User: The target is a DUF86 domain-containing protein from Pseudomonadota: MNRSDLERLRDAREYVKYAIQDAGGLSAKALAQARQPQHATLFDLVVIGETLNKVSAELKAAAPSLPWKAVTNLRNIIVHSYWLIDLEIVAAVIEKDLDPLLAELTKLIEFVERTGK

The starting minibinder is: MSIKERFVEFAKSFAERQGVDSSALESGPLSGFAEVFEELFKTVDEQEVFLFLLELLLRFFEENGLSPKDQRELLDEAIAFFDEGYERAQAR

Predicted structure:
């Protein structure tokens, strides 16, 4: 079943909110010591990347400010290169990159809703 | 059927495809996953068991069209049983 681009954007936005909630305020050291927040955060990041990867090429080309490649690369590292996961990098993504991503997704969702697509 | 009951049935089929013993799930409760994971941890890396769970959940979510809220509830329980299975495997 193919889902619409809008549904995928909305789901990804919810998972960005979950990732902020799951790891909010945790240092890399704290995240390394707390297995459930660690696993939930990694899962959230994978879902974000998986869901955004499946957005149409046409919509991605129309929204180049969103970091499509960066989110796919992070998902791929988690899925295929577990030994390369550095919780300092994960904590930095959560602290620095998720709020801007949330804002960009919100703008894109509003654009798609406004154009009736 | 409830989302959890559908997940258990889906997981039995998924596990059979992967050659994973899912007999602990035949009684029906989600808590049987702790035993499934415990057995896996005896012979499989934690990374591979985590990736097994990840693929199981992602496929179930997509095939059943679950909302993020429903996905979140199931995920939290699945991770709890993953961690419980790990603790059991470390204990013996």
């Amino acid at each position: 079943m193919n889902r619409s681009d809008l549904e995928r954007l909305r789901d990804a936005r919810e998972y960005v909110k979950y990732a902020i909630q799951d790891a909010g305020g945790l240092s890399a050291k704290a995240l390394a010591q707390a297995r459930q927040p660690q696993h939930a955060t990694l899962f959230d990041l994978v879902v974000i990347g998986e869901t955004l990867n499946k957005v149409s090429a046409e919509l991605k080309a129309a929204a180049p400010s969103l970091p499509w490649k960066a989110v796919t690369n992070l998902r791929n590292i988690i899925v295929h290169s577990y030994w390369l996961i550095d919780l300092e990098i994960v904590a930095a993504v959560i602290e620095k990159d998720l709020d801007p991503l949330l804002a960009e997704l919100t703008k894109l969702i509003e654009f798609v809703e406004r154009t009736g697509k | 059927m409830s989302i959890k009951e559908r997940f258990v049935e889906f997981a039995k089929s998924f596990a059979e495809r992967q050659g994973v013993d899912s007999s602990a799930l035949e009684s029906g409760p989600l808590s049987g996953f702790a035993e499934v994971f415990e057995e896996l941890f005896k012979t499989v890396d934690e990374q591979e068991v985590f990736l097994f769970l990840l693929e199981l959940l992602l496929r179930f979510f997509e095939e059943n069209g679950l909302s993020p809220k429903d996905q979140r509830e199931l995920l939290d329980e699945a991770i709890a049983f993953f961690d419980e299975g790990y603790e059991r495997a470390q204990a013996r």

Where do they meet?

Model: On a largely helical face of the target. The binder's third helix lies against target F43, V46, V79 and Y82, and its fourth runs from target D11, Y15 and Y18 to R35 and H39. All structures and binding changes here are computed, not measured. Mutations are always in the binder, and each variant is compared with the reference, the best design so far.

User: Binder F50 rests on target H39, while D83 hydrogen-bonds to that histidine and salt-bridges to target R35. Is F50M/D83K an upgrade?

Model: No, it's a large predicted downgrade. M50 touches target H39 and F43, and K83 hydrogen-bonds to Q36 instead of its old partners. Losing the aromatic ring and putting a positive charge near arginine could both contribute.

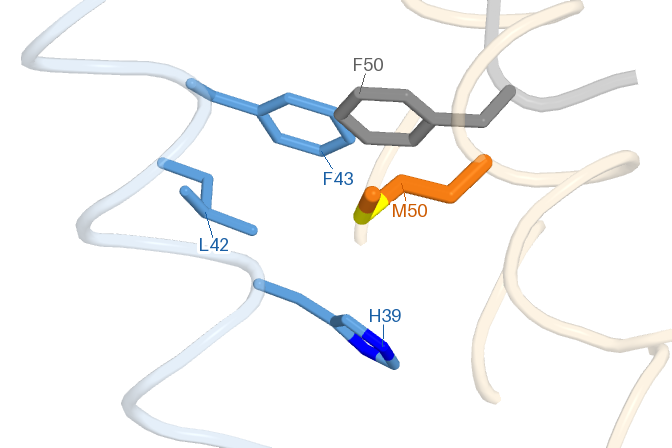
F50M beside target H39, L42 and F43, with the old side chain gray, the new one orange and target residues blue. The close-ups each come from a single predicted structure, whose polar contacts are dashed; some don't hold up in repeat predictions, and the text doesn't count them.

User: Binder L54 touches target F43 and V46, and L57 also meets F43. Should I expect L54D/L57F to leave binding intact, or change it?

Model: Expect a change, much for the worse. D54 forms a salt bridge with target R75, but F57 finds no stable partner. The new ion pair probably cannot repay the lost hydrophobic cover over target F43.

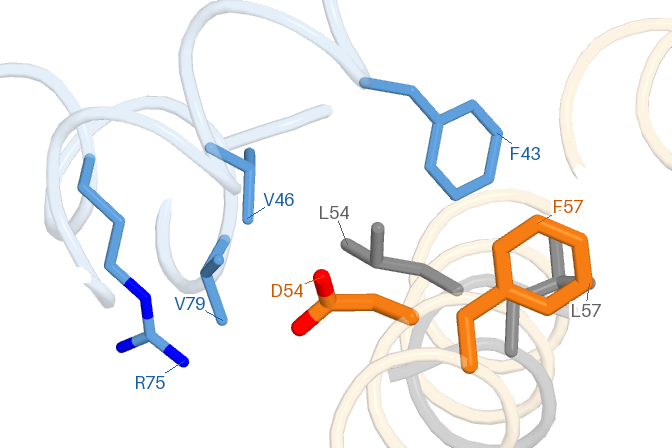
L54D/L57F with target F43, V46, R75 and V79.

User: Binder K69 grazes target Y18, R72 lies against Y18 and pairs with target D22, and L75 meets target F43. With K69E/R72E/L75K, is binding tightened or loosened?

Model: Greatly loosened, the prediction suggests, with no reliable docked arrangement. An acid facing target D22 and a lysine against F43 are plausible liabilities, though no contacts confirm this.

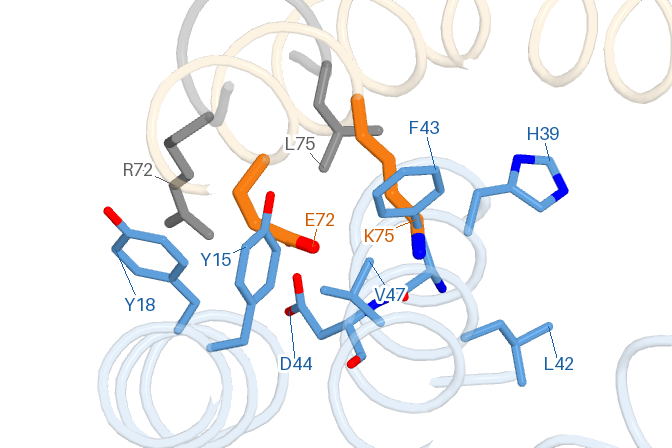
R72E/L75K laid onto the reference pose, near target Y18, F43 and D44.

User: Binder Q47, L51 and Y86 touch target Y82, V79 and R35, respectively. Does Q47D/L51Y/Y86L hurt binding?

Model: Yes, it's predicted to hurt. The replacements keep those partners, and D47 adds target W83. However, binder F50 and L57 lose their packing and D83 its salt bridge, so the interface may have shifted.

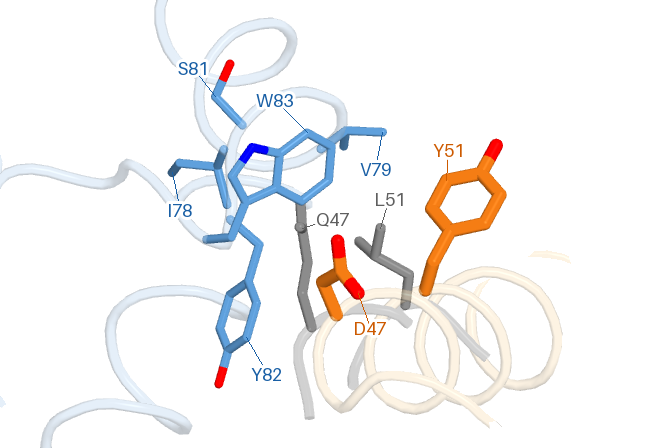
Q47D/L51Y near target V79, Y82 and W83.

User: Binder P68 sits against target D11 and E14, K69 skims Y18, and Q71 packs and hydrogen-bonds with target Y15. Is P68G/K69R/Q71N an improvement?

Model: No, it's a steep computed decline, and the binder's placement becomes uncertain. Glycine offers no side chain for packing, and the shorter asparagine may fall short of target Y15.

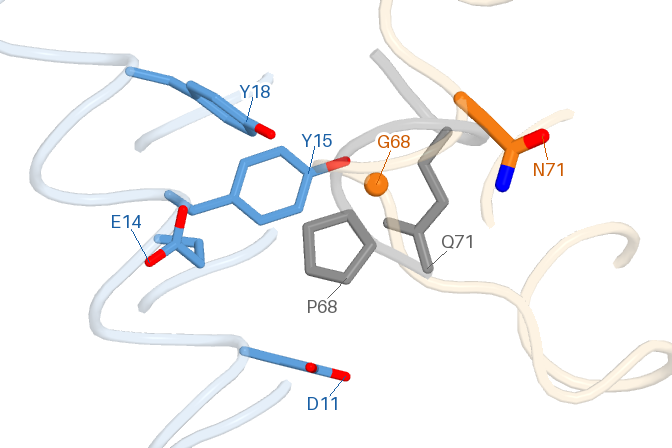
P68G/Q71N laid onto the reference pose, with target D11, E14, Y15 and Y18.

User: Binder Q47 contacts target Y82, and D76 only brushes target Q36. Would Q47L/D76F preserve binding or alter it?

Model: Predicted binding stays about intact. L47 keeps target Y82, while F76 merely skims D22, Q36 and A40. The added hydrophobic surface apparently finds little to bury itself against.

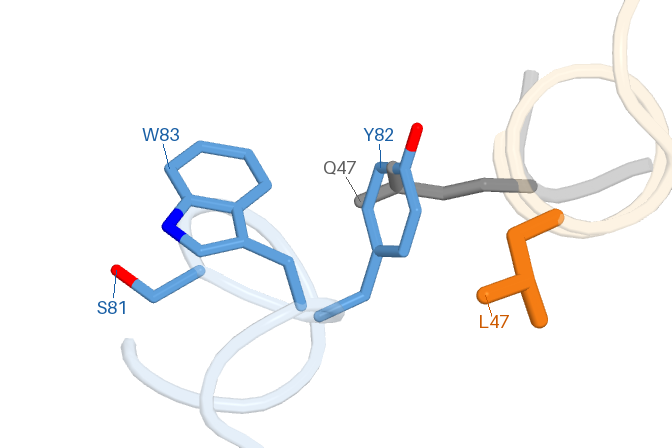
Q47L beside target S81, Y82 and W83.

User: Binder L57 touches target F43, E62 pairs with target R8, and R72 engages target Y18 and D22. Does L57M/E62Q/R72I tighten or loosen binding?

Model: It loosens modelled binding sharply, leaving no trustworthy pose. Both salt-bridging side chains are gone, and isoleucine cannot hydrogen-bond to target D22, which may matter.

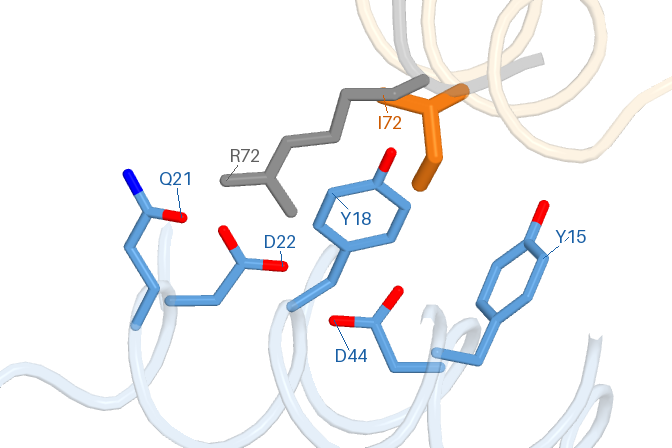
R72I near target Y18, Q21 and D22.

User: Binder Q47 meets target Y82, L54 meets target F43 and V46, and F82 meets target H39. Is Q47G/L54V/F82R harmful?

Model: Yes, predicted binding suffers badly, and no convincing complex emerges. Swapping an aromatic ring for a positive charge near target H39 and R35 is one suspect, but the mutations can't be separated.

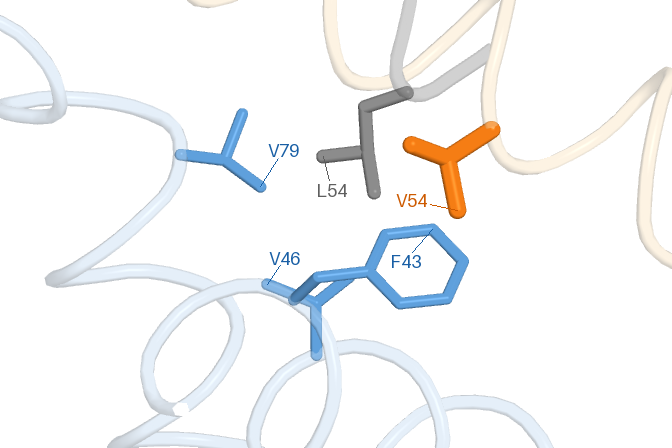
L54V with target F43, V46 and V79.

User: Is L54F/K69I/R72A an upgrade? Binder L54 covers target F43 and V46, K69 is just within reach of target Y18, and R72 holds Y18 and D22.

Model: No, it's a major predicted downgrade, again without a dependable pose. F54 may crowd the interface, while A72 cannot supply a polar partner for target D22.

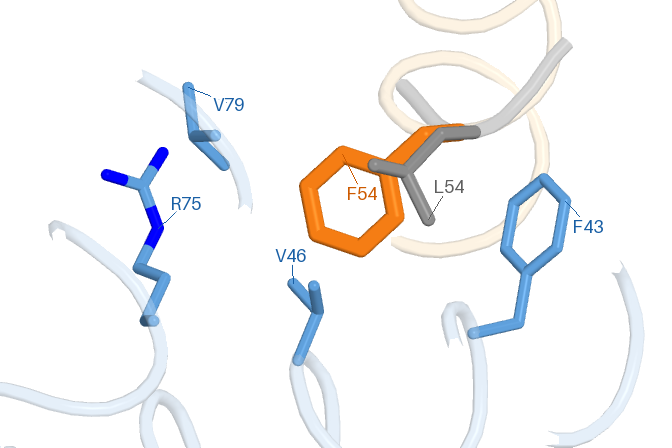
L54F among target F43, V46, R75 and V79.

User: Binder F50 leans on target H39, and L75 on target F43. Should I expect F50S/L75M to change binding?

Model: Yes, expect it to weaken. S50 touches target Y82 instead of H39, while M75 keeps F43 and adds Y15. Serine probably leaves unfilled the space the ring occupied.

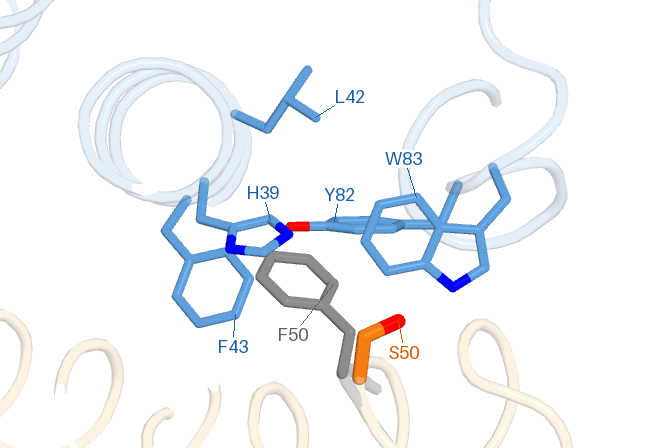
F50S with target H39, F43 and Y82.

User: Binder P68 contacts target D11 and E14, and L75 contacts F43. With P68L/L75N, is binding tighter or looser?

Model: Looser, by the look of the prediction. L68 adds target Y15, but binder Q71 stops packing against that ring. N75 still meets target F43, where a polar amide is probably a poor match.

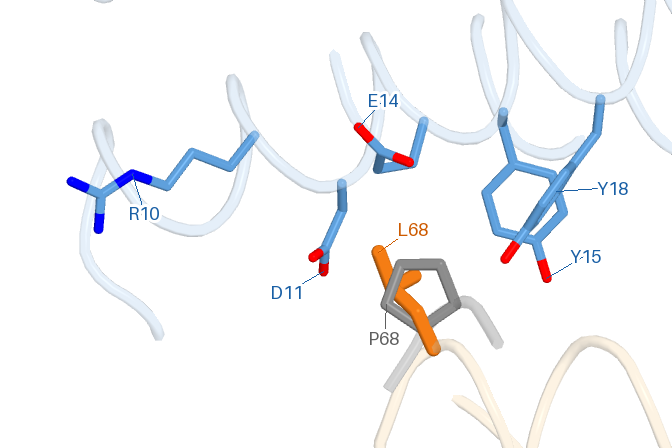
P68L near target D11, E14 and Y15.

User: Does P68V/D76Q hurt binding? The proline sits by target D11 and E14, and the aspartate hardly reaches target Q36.

Model: No, it's predicted to help, and this variant becomes the reference. V68 keeps both partners and adds target Y15 and Y18, while Q76 has no lasting contact. Broader packing may help, as might removing a negative charge near target D22.

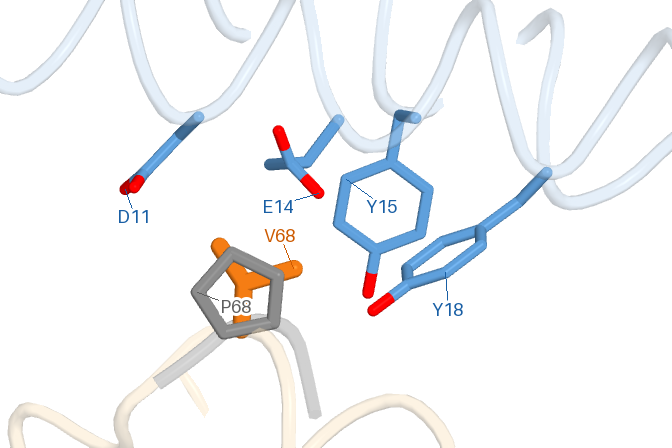
P68V with target D11, E14, Y15 and Y18.

User: Binder L51 touches target V79, and L57 and L75 both touch target F43. Is L51K/L57F/L75I a step up?

Model: No, it's a sideways move in the prediction, so the reference stays. K51 only grazes target V79 and H80, F57 and I75 keep F43, and I75 adds Y15. Preserving hydrophobic cover on F43 may explain the tolerance.

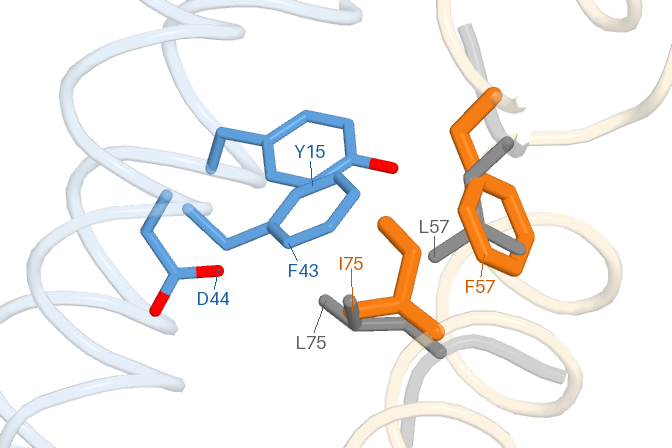
L75I/L57F near target Y15, F43 and D44.

User: Binder L54 contacts target F43 and V46, K69 now has no regular partner, and D83 bonds to target R35 and H39. Will L54F/K69Y/D83Y leave binding intact?

Model: No, the computed change is for the worse. F54 adds target L42, Y69 skims E14 and Y18, and Y83 packs and hydrogen-bonds along R35, Q36 and H39. Yet the salt bridge goes, and binder I79 loses target Q36 and H39. The bulky rings may hold their neighbours off the surface.

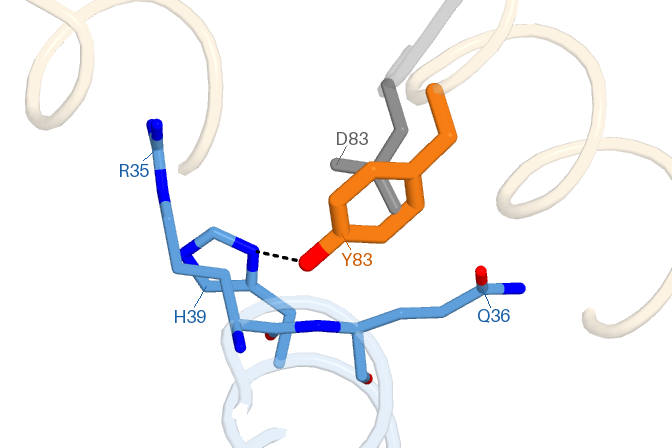
D83Y against target R35, Q36 and H39.

User: Binder V8 makes no consistent contact, V68 spans target D11, E14, Y15 and Y18, and L75 meets target F43. Does V8P/V68P/L75A tighten or loosen binding?

Model: Seemingly neither, as modelled. P8 stays out of contact, P68 gives up target Y18, and A75 still reaches F43. A methyl group may be enough there.

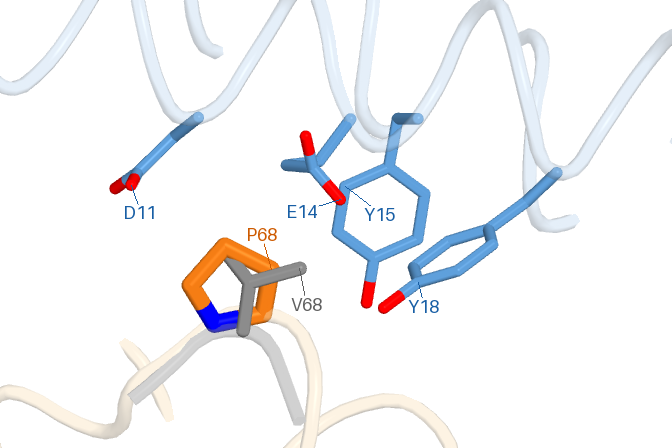
V68P beside target D11, E14, Y15 and Y18.

User: Binder L51 rests on target V79, R72 on Y18 with a salt bridge to D22, and L75 on F43. Does L51K/R72H/L75A damage binding?

Model: No, predicted binding improves, making this the reference. K51 is marginal, A75 keeps target F43, and H72 packs against Y18 and hydrogen-bonds to D22. Binder Q76 now bonds to target D22 and Q36. Smaller side chains may let the fourth helix settle closer, though none can be credited alone.

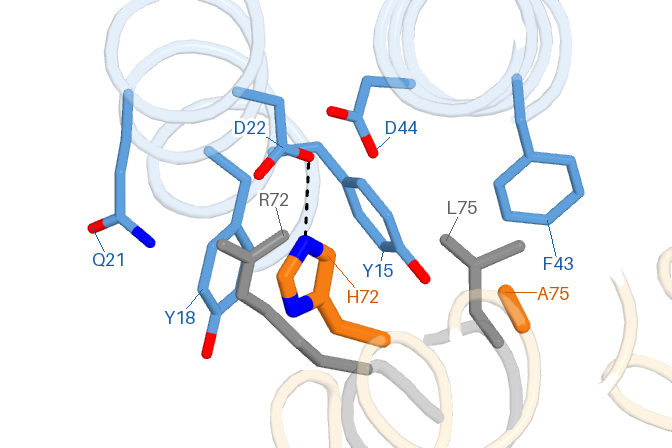
R72H/L75A with target Y18, D22 and F43.

User: Binder Q47 now touches target Y82 and W83, L54 touches target F43 and V79, and K69 brushes Y18. Is Q47G/L54A/K69E an upgrade?

Model: Yes, it's a predicted upgrade, and it becomes the reference. G47 and E69 make only glancing contact, and A54 keeps target F43. Binder E46 gains hydrogen bonds to target H39 and Y82. Trimming side chains may let the third helix seat better.

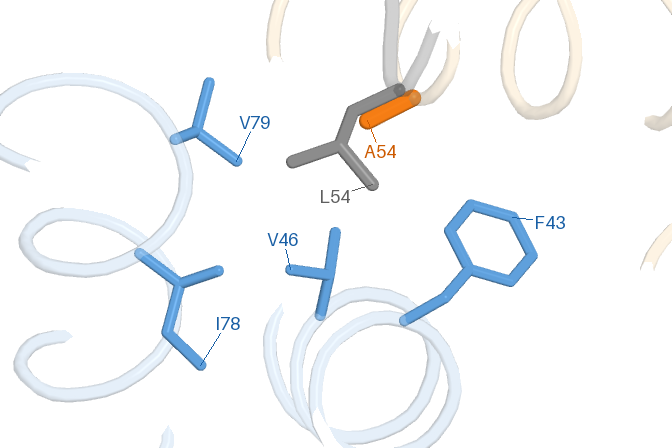
L54A with target F43, V46, I78 and V79.

User: Binder F50 now nestles among target H39, L42, F43, I78 and Y82, and Y86 lies against target R35. Should I expect F50L/Y86R to alter binding?

Model: Yes, expect a large loss. L50 retains only target Y82, and R86 puts a positive charge beside R35. An underfilled pocket and repulsion probably both count.

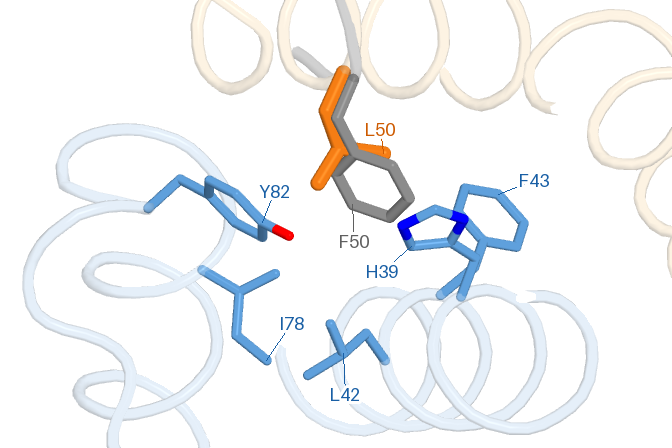
F50L among target H39, L42, F43, I78 and Y82.

User: Binder H72 packs against target Y18 and D22 and hydrogen-bonds to the latter, while D83 engages target R35 and H39. With H72Y/D83G, is binding tightened or loosened?

Model: Seemingly neither in the prediction, so the reference stands. Y72 keeps those contacts and adds a hydrogen bond to target Q21, while G83 loses touch. Gains may offset losses, or the salt bridge may be dispensable.

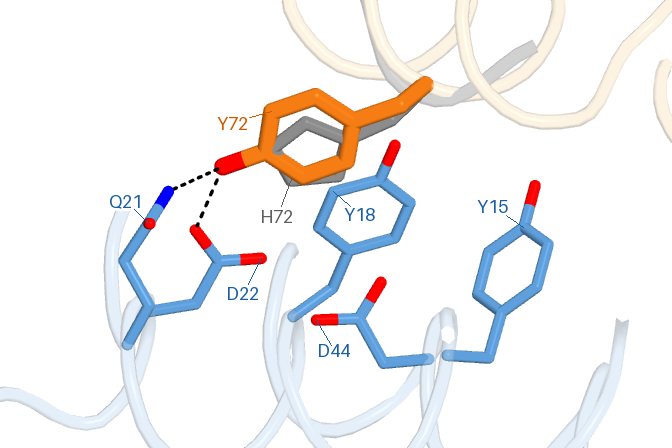
H72Y near target Y18, Q21 and D22.

User: Which design comes out best overall?

Model: The one carrying Q47G/L51K/L54A/P68V/K69E/R72H/L75A/D76Q. It is predicted to bind far better than the start, with a confidently modelled interface.

Its sequence is: MSIKERFVEFAKSFAERQGVDSSALESGPLSGFAEVFEELFKTVDEGEVFKFLAELLLRFFEENGLSVEDQHELAQEAIAFFDEGYERAQAR

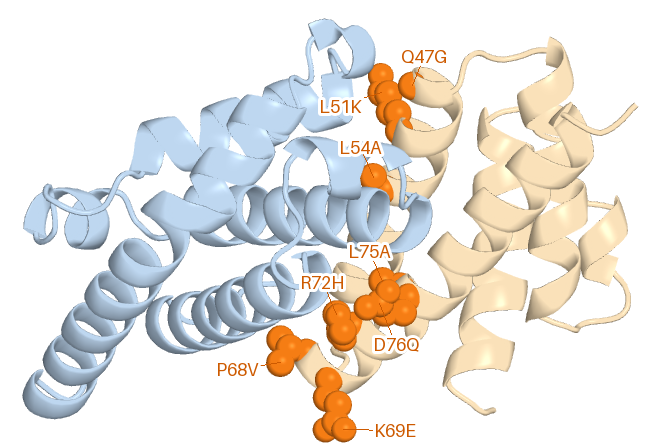
The final complex, with the target pale blue, the binder pale orange and side chains that differ from the start as orange spheres.

User: What does this target want from a binder?

Model: The predictions favor a close hydrophobic fit around target F43, though combined mutations make each position's role an inference. Keep binder F50 in its pocket, since every variant replacing it fares worse. Alanine suits binder 54 and 75, with L57, L58 and F61 also covering target F43, and I79 and F82 lying against target H39.

Around that core, they favor valine or proline at binder 68, Q71 against target Y15, and a hydrogen-bond donor such as histidine or tyrosine at 72 for target D22, joined by Q76. Binder E46, D83 and Y86 complement target R35, although D83 may be expendable.

They disfavor positive charges facing target R35, an acid facing target D22, charged or polar groups against target F43, and bulky rings at binder 54 and 83, even when those rings add contacts.